Changing a minibinder against a pyridoxamine 5'-phosphate oxidase domain protein

The target was a pyridoxamine 5'-phosphate oxidase N-terminal domain-containing protein from Acidimicrobiales.

Target sequence: MSRRGSIAMSDAEVSDFLLGRHVLNVATVRPSGRIDLVAMWYGFVGGDVAFWTYGKSQKIRNLLRNPNLTGLVESGESYAELRGVQLVGRGVVVDDPEYVRAVGESVYERYTGPLTDAARQSLSGMGAKRFAVRVDVETVVSWDHSKLGGRY

Starting binder sequence: GVDLDPSLSSAELLAALLEAYPEVREAVERHRAEQGAKYGVDADNYEPLVNAYPDDDDPSRLIIEMDFTFDPGSENAIMTDLEMEVDRDR

Co-folded model of the target and the binder:
């Protein structure tokens, strides 16, 4: 068994890791072929990883033309602590206001706090100019260096 | 100008943008003050998420996307955003 296979996360471990407070690094492709890489706060709607962003942003323009998306969530300071999940698939742009709101609320709760009346007002304002992106995952690559047991 | 160093945290990137571009500093200060007044949050207590990249149509322009969480961890915390463009060439 390869070293990579012995340190891969199970499906449950991937799900638990993604529920942590992390940043999703999102790679998308420009018409020119250039790769854009941006940091996103992310949430969950219907069990899917999703984020929301300015509707006129480059990442939305990229995804509307080429839906290919790779996401990366990682953590750890030392080699023995490194953990990561790579989500390879497609970003589906969704402009349905109800879905956009659901993503915004999930992101808000994960990174900011409970949904108060003031929070809902601010999220409504943000959502008016945003689209959501549902990450349709085709392949998961993962690693958890704590499984190395001190071996390198 | 600002070097788009991918190793910078959002707080570090924002600090670099504020130093390099007076128009970003003014816009961010105005935004923080307006949101602080509107929602009753501390304009100086925030956590940013920031992305900056060249405009696809005109690479001399830098696009800056900023999300702010004010009073993070409190029951009154609020999330807001600000988007803007600047001329990278000073």
């Amino acid at each position: 068994m390869s070293r990579r296979g012995s340190i891969a996360m199970s499906d449950a471990e991937v799900s638990d890791f993604l529920l942590g407070r992390h940043v999703l690094n999102v790679a998308t492709v420009r018409p020119s072929g250039r790769i854009d890489l941006v940091a996103m706060w992310y949430g969950f709607v219907g069990g899917d990883v999703a984020f929301w962003t300015y509707g006129k942003s480059q990442k939305i323009r990229n995804l509307l033309r080429n839906p290919n998306l790779t996401g990366l969530v990682e953590s750890g300071e030392s080699y023995a602590e490194l953990r990561g999940v790579q989500l390879v698939g497609r970003g589906v742009v969704v402009d349905d206001p109800e879905y956009v709101r659901a993503v915004g609320e999930s992101v808000y709760e994960r990174y900011t706090g409970p949904l108060t009346d003031a929070a809902r007002q601010s999220l409504s304002g943000m959502g008016a100019k945003r689209f959501a992106v549902r990450v349709d995952v085709e392949t998961v690559v993962s690693w958890d260096h704590s499984k190395l047991g001190g071996r390198y | 100008g600002v070097d788009l160093d991918p190793s910078l945290s959002s707080a570090e990137l924002l600090a670099a943008l504020l130093e390099a571009y007076p128009e970003v500093r003014e816009a961010v200060e105005r935004h923080r003050a307006e949101q602080g007044a509107k929602y009753g949050v501390d304009a100086d207590n925030y956590e940013p998420l920031v992305n900056a990249y060249p405009d696809d149509d005109d690479p001399s322009r830098l696009i800056i996307e900023m999300d702010f969480t004010f009073d993070p961890g409190s029951e009154n915390a609020i999330m807001t955003d600000l988007e803007m463009e600047v001329d990278r060439d000073r």

All structures and binding outcomes here were predicted by computer, and none was measured.

The first candidate changed the binder's glutamate 65 to methionine. This strand residue had formed a salt bridge with the target's Lys59. With methionine, the binder was predicted to bind far less tightly, so the starting sequence remained the working design. Met65 rested against the target's Tyr54, but the salt bridge was gone, and contacts between the binder and the target's Arg30 were lost too. A greasy side chain probably made a poor substitute beside a positively charged lysine.

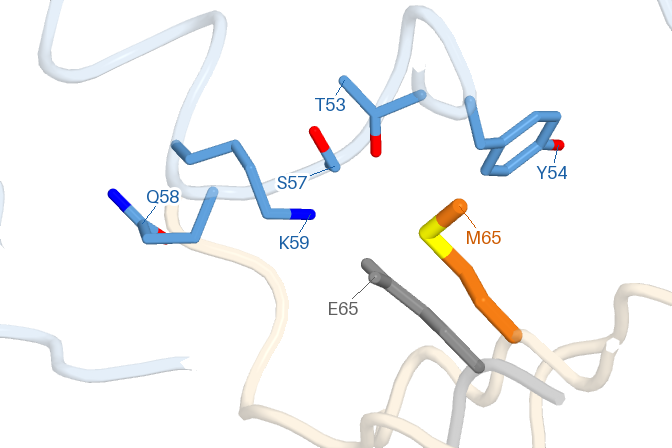
Glutamate 65 (gray) to methionine (orange), with target residues including Tyr54 and Lys59 in blue. Dashes in these pictures mark polar contacts in a single prediction; the text goes by what most predictions agree on, which may be fewer bonds.

The next candidate changed glycine 73 to glutamine, in a binder loop that had only grazed the target's Thr112. It performed on par with the working design in the prediction and was not kept. Gln73 found no lasting partner, so its added side chain apparently contributed little.

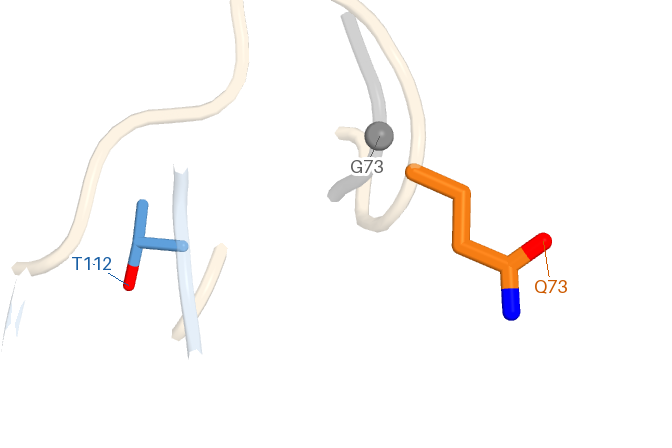
Glycine 73 to glutamine, shown with the target's Thr112.

Methionine 79 to isoleucine and aspartate 81 to threonine came together on one binder strand. Met79 had nestled against the target's Trp41, Tyr108 and Met126, with a backbone hydrogen bond to Ser122. Asp81 had touched the target's Met126 and paired with Lys129 and Arg130. The variant showed much poorer predicted binding and was dropped. It could not be placed reliably on the target. Branched isoleucine may have lacked methionine's flexible reach, though the two changes could not be separated.

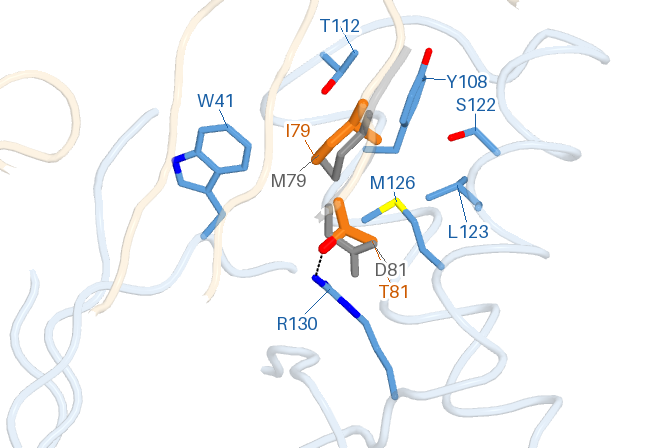
Methionine 79 to isoleucine and aspartate 81 to threonine, with the target's Trp41, Tyr108, Met126 and Arg130.

Another candidate changed glutamate 65, the partner of the target's Lys59, to glutamine. In a word, the predicted result was worse, and glutamate stayed. Gln65 merely brushed the target's Thr53, Tyr54, Ser57 and Lys59. Glutamine has nearly glutamate's shape but no charge, which suggested that the charge itself mattered.

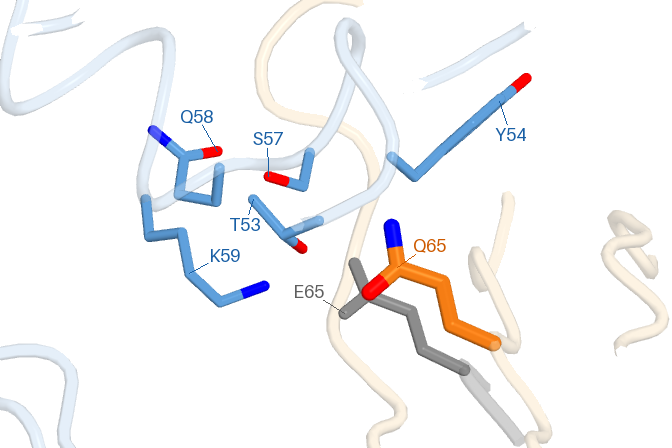
Glutamate 65 to glutamine, with the target's Thr53, Tyr54, Ser57 and Lys59.

Aspartate 67 to glutamine, alanine 77 to leucine and threonine 80 to methionine were tried together. Asp67 had paired with the target's Arg130, Ala77 had lain against Thr112 with its backbone hydrogen-bonded to Tyr108, and Thr80 had skimmed Ser122 and Met126. Compared with the working design, this binder showed a large loss of predicted affinity and was discarded. No dependable binding arrangement emerged. Either the lost charge or crowding by larger side chains could have been responsible.

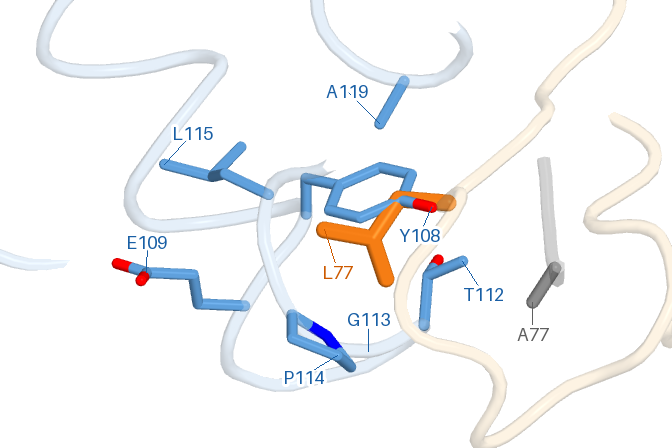
Alanine 77 to leucine, laid onto the earlier design's pose, with the target's Tyr108, Thr112 and Ala119.

Aspartate 81 to glycine removed the side chain that had met the target's Met126, Lys129 and Arg130. With this change, the binder was expected to bind more tightly, and it became the working design. Gly81 made only faint contact, while the binder's Met79 newly reached the target's Leu123. The contacts did not readily explain a gain after losing salt bridges, although removing the side chain may have let the strand settle closer.

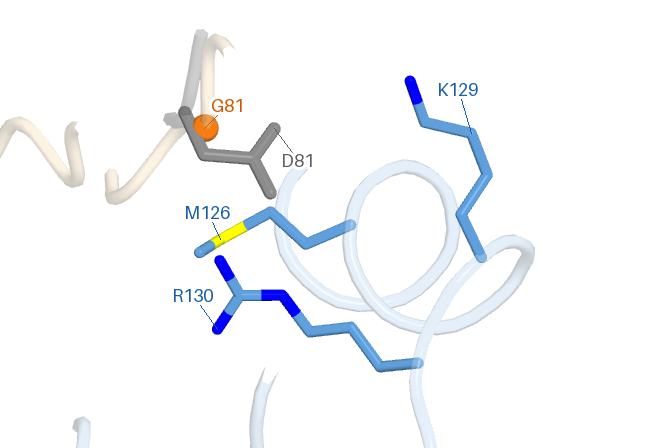
Aspartate 81 to glycine, with the target's Met126, Lys129 and Arg130.

The following candidate combined proline 48 to leucine, tyrosine 53 to leucine and aspartate 55 to asparagine. Pro48 had grazed the target's Trp41, Tyr53 had leaned on Gln58 and hydrogen-bonded to its backbone, and Asp55 had paired with Arg61. The variant performed better in the prediction, and all three changes were carried forward. Leu48 and Asn55 touched the target only lightly, but Leu53 fitted against its Asp36, Val38 and Gln58. The binder's Ile63 also reached the target's Tyr54, and Glu65 gained a hydrogen bond to Thr53. Compact leucine may have seated this region better, though no change was tested alone.

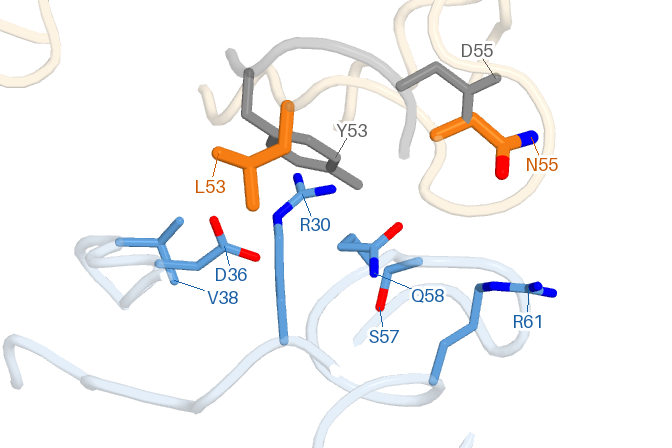
Tyrosine 53 to leucine and aspartate 55 to asparagine, with the target's Asp36, Val38, Gln58 and Arg61.

Isoleucine 78 to valine shortened a strand residue that had rested on the target's helical Ala118 and Ser122. The variant showed essentially unchanged predicted binding, so isoleucine was retained. Val78 only skimmed the target's Tyr108, Thr112 and Ser122, suggesting that the packing it gave up had counted for little.

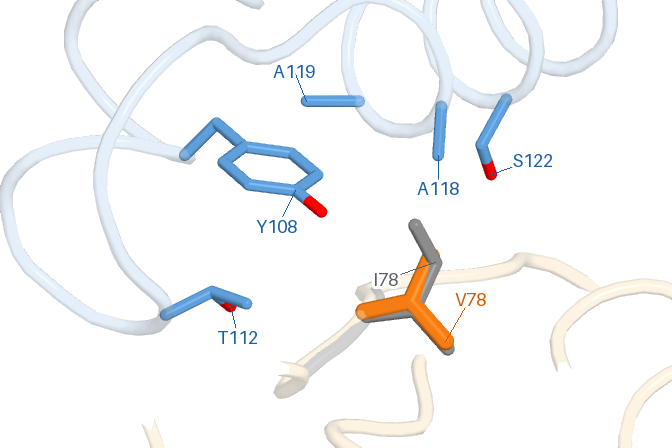
Isoleucine 78 to valine, with the target's Tyr108, Thr112, Ala118 and Ser122.

Leucine 53 to histidine was paired with aspartate 56 to tryptophan. Leu53 had sat against the target's Asp36, Val38 and Gln58. Asp56, in a loop, had formed salt bridges with the target's Arg30 and Arg65 and contacted Pro31 and Gln58. Summed up in a word, the prediction was worse, and neither change was kept. His53 met the target's Ser57 and Gln58 but left Val38, while Trp56 lay against Arg61 without any salt bridge. Giving up an acid among arginines and a hydrophobic contact could each have hurt.

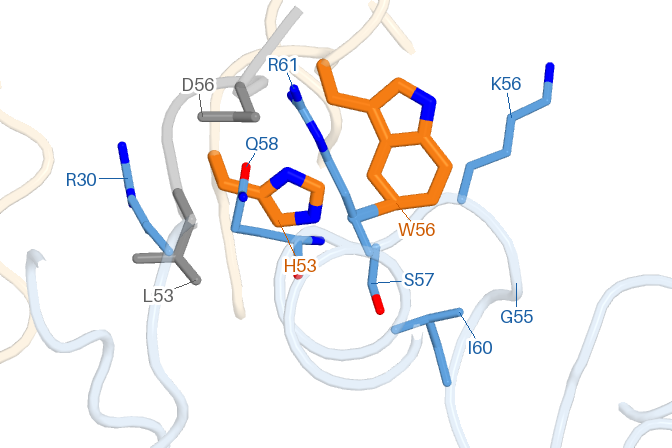
Leucine 53 to histidine and aspartate 56 to tryptophan, with the target's Arg30, Ser57, Gln58 and Arg61.

Threonine 69 to alanine came with glutamate 75 to proline. Thr69 had touched and hydrogen-bonded to the target's Thr112, whereas Glu75, in a loop, had no consistent partner. The binder carrying both showed a gain in predicted affinity and became the working design. Ala69 tucked against the target's Trp41 and Thr112, and Pro75 brushed Pro114 and Thr116. The binder's Gly73 gained a hydrogen bond to the target's Thr112, backbone to backbone. A smaller side chain and a stiffer loop may have allowed a closer approach, but their shares were unresolved.

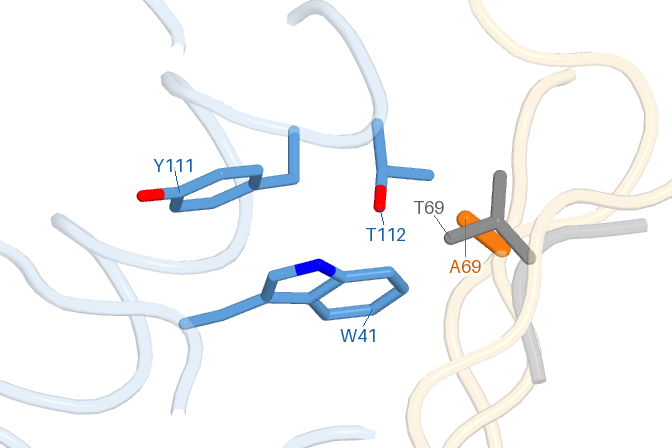
Threonine 69 to alanine, with the target's Trp41, Tyr111 and Thr112.

Glutamate 65 to tyrosine, glycine 73 to proline and isoleucine 78 to methionine formed the next candidate. Glu65 had by now been hydrogen-bonding to the target's Thr53 and the Tyr54 backbone, besides pairing with Lys59. Gly73 had bonded to the target's Thr112, and Ile78 had rested on Ala118 and Ala119. This binder was modelled as binding far less tightly and was set aside. Its position on the target was uncertain. Losing the glutamate was a likely contributor, and proline, lacking a backbone amide hydrogen, may also have disturbed the loop.

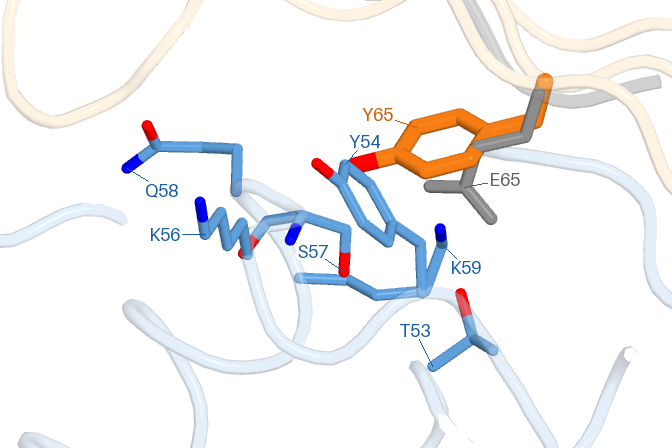
Glutamate 65 to tyrosine, laid onto the earlier design's pose, with the target's Thr53, Tyr54 and Lys59.

Glutamate 65 to leucine, on its own, replaced the side chain that had engaged the target's Thr53, Tyr54 and Lys59. The variant performed far worse than the working design in the prediction and was not adopted. Leu65 still touched the target's Tyr54 but made neither the hydrogen bonds nor the salt bridge. As with methionine, hydrophobic contact apparently could not replace them.

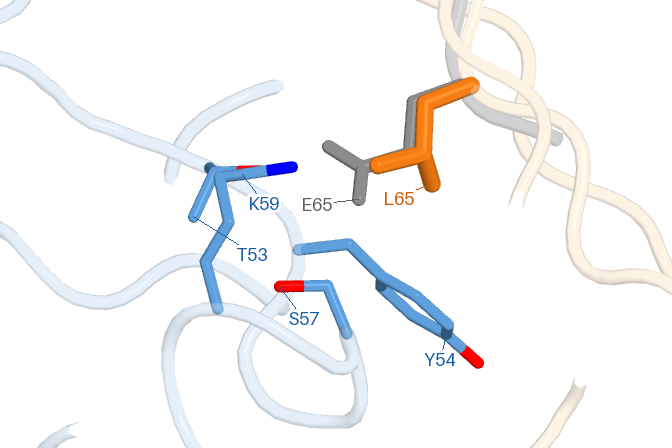
Glutamate 65 to leucine, with the target's Thr53, Tyr54, Ser57 and Lys59.

Glutamate 65 to histidine was combined with isoleucine 78 to tryptophan, altering the binder's contacts with the target's Thr53, Tyr54 and Lys59 and with Ala118 and Ala119. The variant showed much poorer computed binding, and the working design stood. His65 kept only the packing against the target's Tyr54, while Trp78 lay on Ala118 and Ser122. The missing acid could have accounted for the drop, so tryptophan's own effect remained unknown.

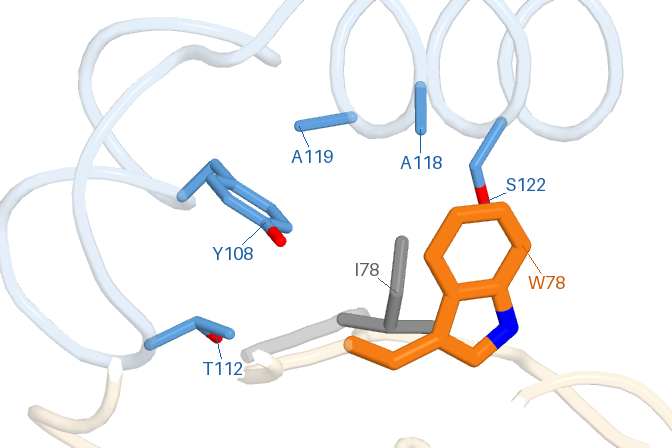
Isoleucine 78 to tryptophan, with the target's Tyr108, Thr112, Ala118, Ala119 and Ser122.

Leucine 49 to proline changed a strand residue that had covered the target's Ala39, Met40 and Trp41. The one-word verdict from the prediction was worse, and leucine stayed. Pro49 touched only Trp41. It probably covered too little of this hydrophobic patch, and proline also tends to distort strands.

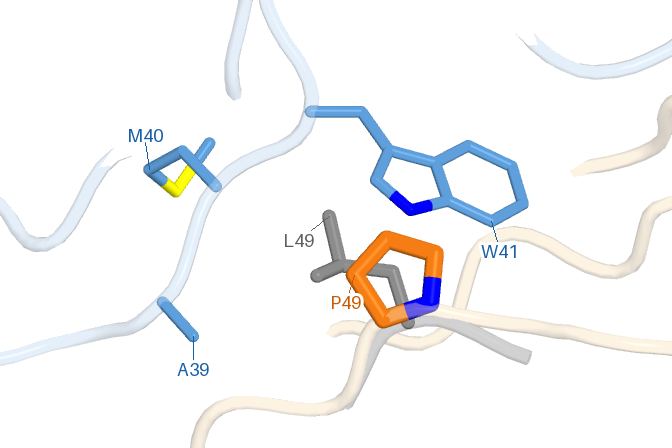
Leucine 49 to proline, with the target's Ala39, Met40 and Trp41.

Leucine 53 to phenylalanine, proline 75 to valine and glutamate 83 to aspartate were made together. Leu53 had fitted against the target's Asp36, Val38 and Gln58, Pro75 had brushed Pro114 and Thr116, and Glu83 had touched Tyr54 and paired with Arg130. This binder showed a large loss of predicted affinity and was not kept. No trustworthy complex emerged, so the bulkier ring, looser loop and shorter acid all remained possible causes.

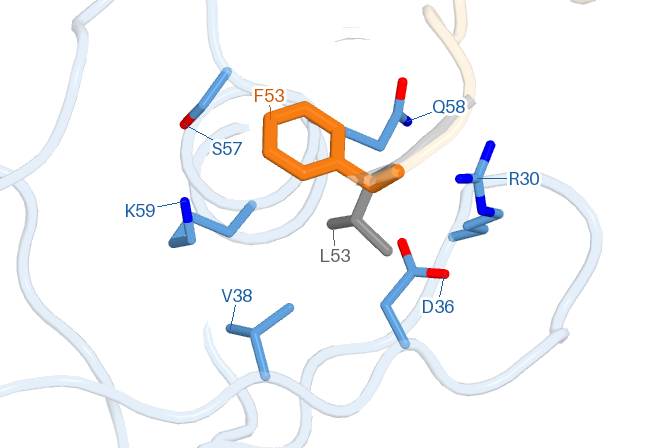
Leucine 53 to phenylalanine, laid onto the earlier design's pose, with the target's Asp36, Val38 and Gln58.

The best design overall carried Leu48, Leu53, Asn55, Ala69, Pro75 and Gly81. It was predicted to bind far better than the start, with a confidently modelled interface.

Final binder sequence: GVDLDPSLSSAELLAALLEAYPEVREAVERHRAEQGAKYGVDADNYELLVNALPNDDDPSRLIIEMDFAFDPGSPNAIMTGLEMEVDRDR

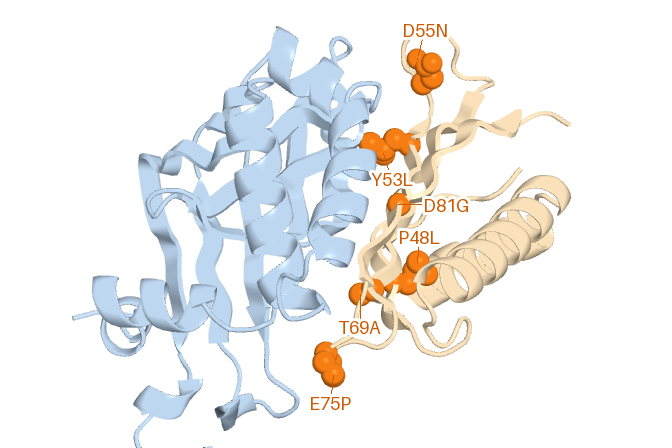
The final complex, with the target pale blue, the binder pale orange and the side chains that differ from the start as orange spheres.

Above all, the predictions favored glutamate at binder position 65, facing the target's Thr53, Tyr54 and Lys59. Every candidate that replaced it fared worse. The binder's Glu47, Asp56, Asp57, Asp67 and Glu83 paired with target arginines, although none was tested alone. Not every salt bridge was worth keeping, since glycine was preferred to aspartate at position 81.

The favored design also covered the target's hydrophobic surface, with Leu49 on Ala39, Met40 and Trp41, Leu53 on Val38, and Met79 reaching Trp41, Tyr108 and Met126. Position 78 accepted either isoleucine or valine. Near the target's Thr112, the design used small residues at 69, 73 and 77 and proline at 75. The predictions argued against uncharged residues at 65 and proline at 49. Less certainly, because these came in combinations, they argued against aromatic rings at 53 or 56, a larger residue at 77 and isoleucine at 79.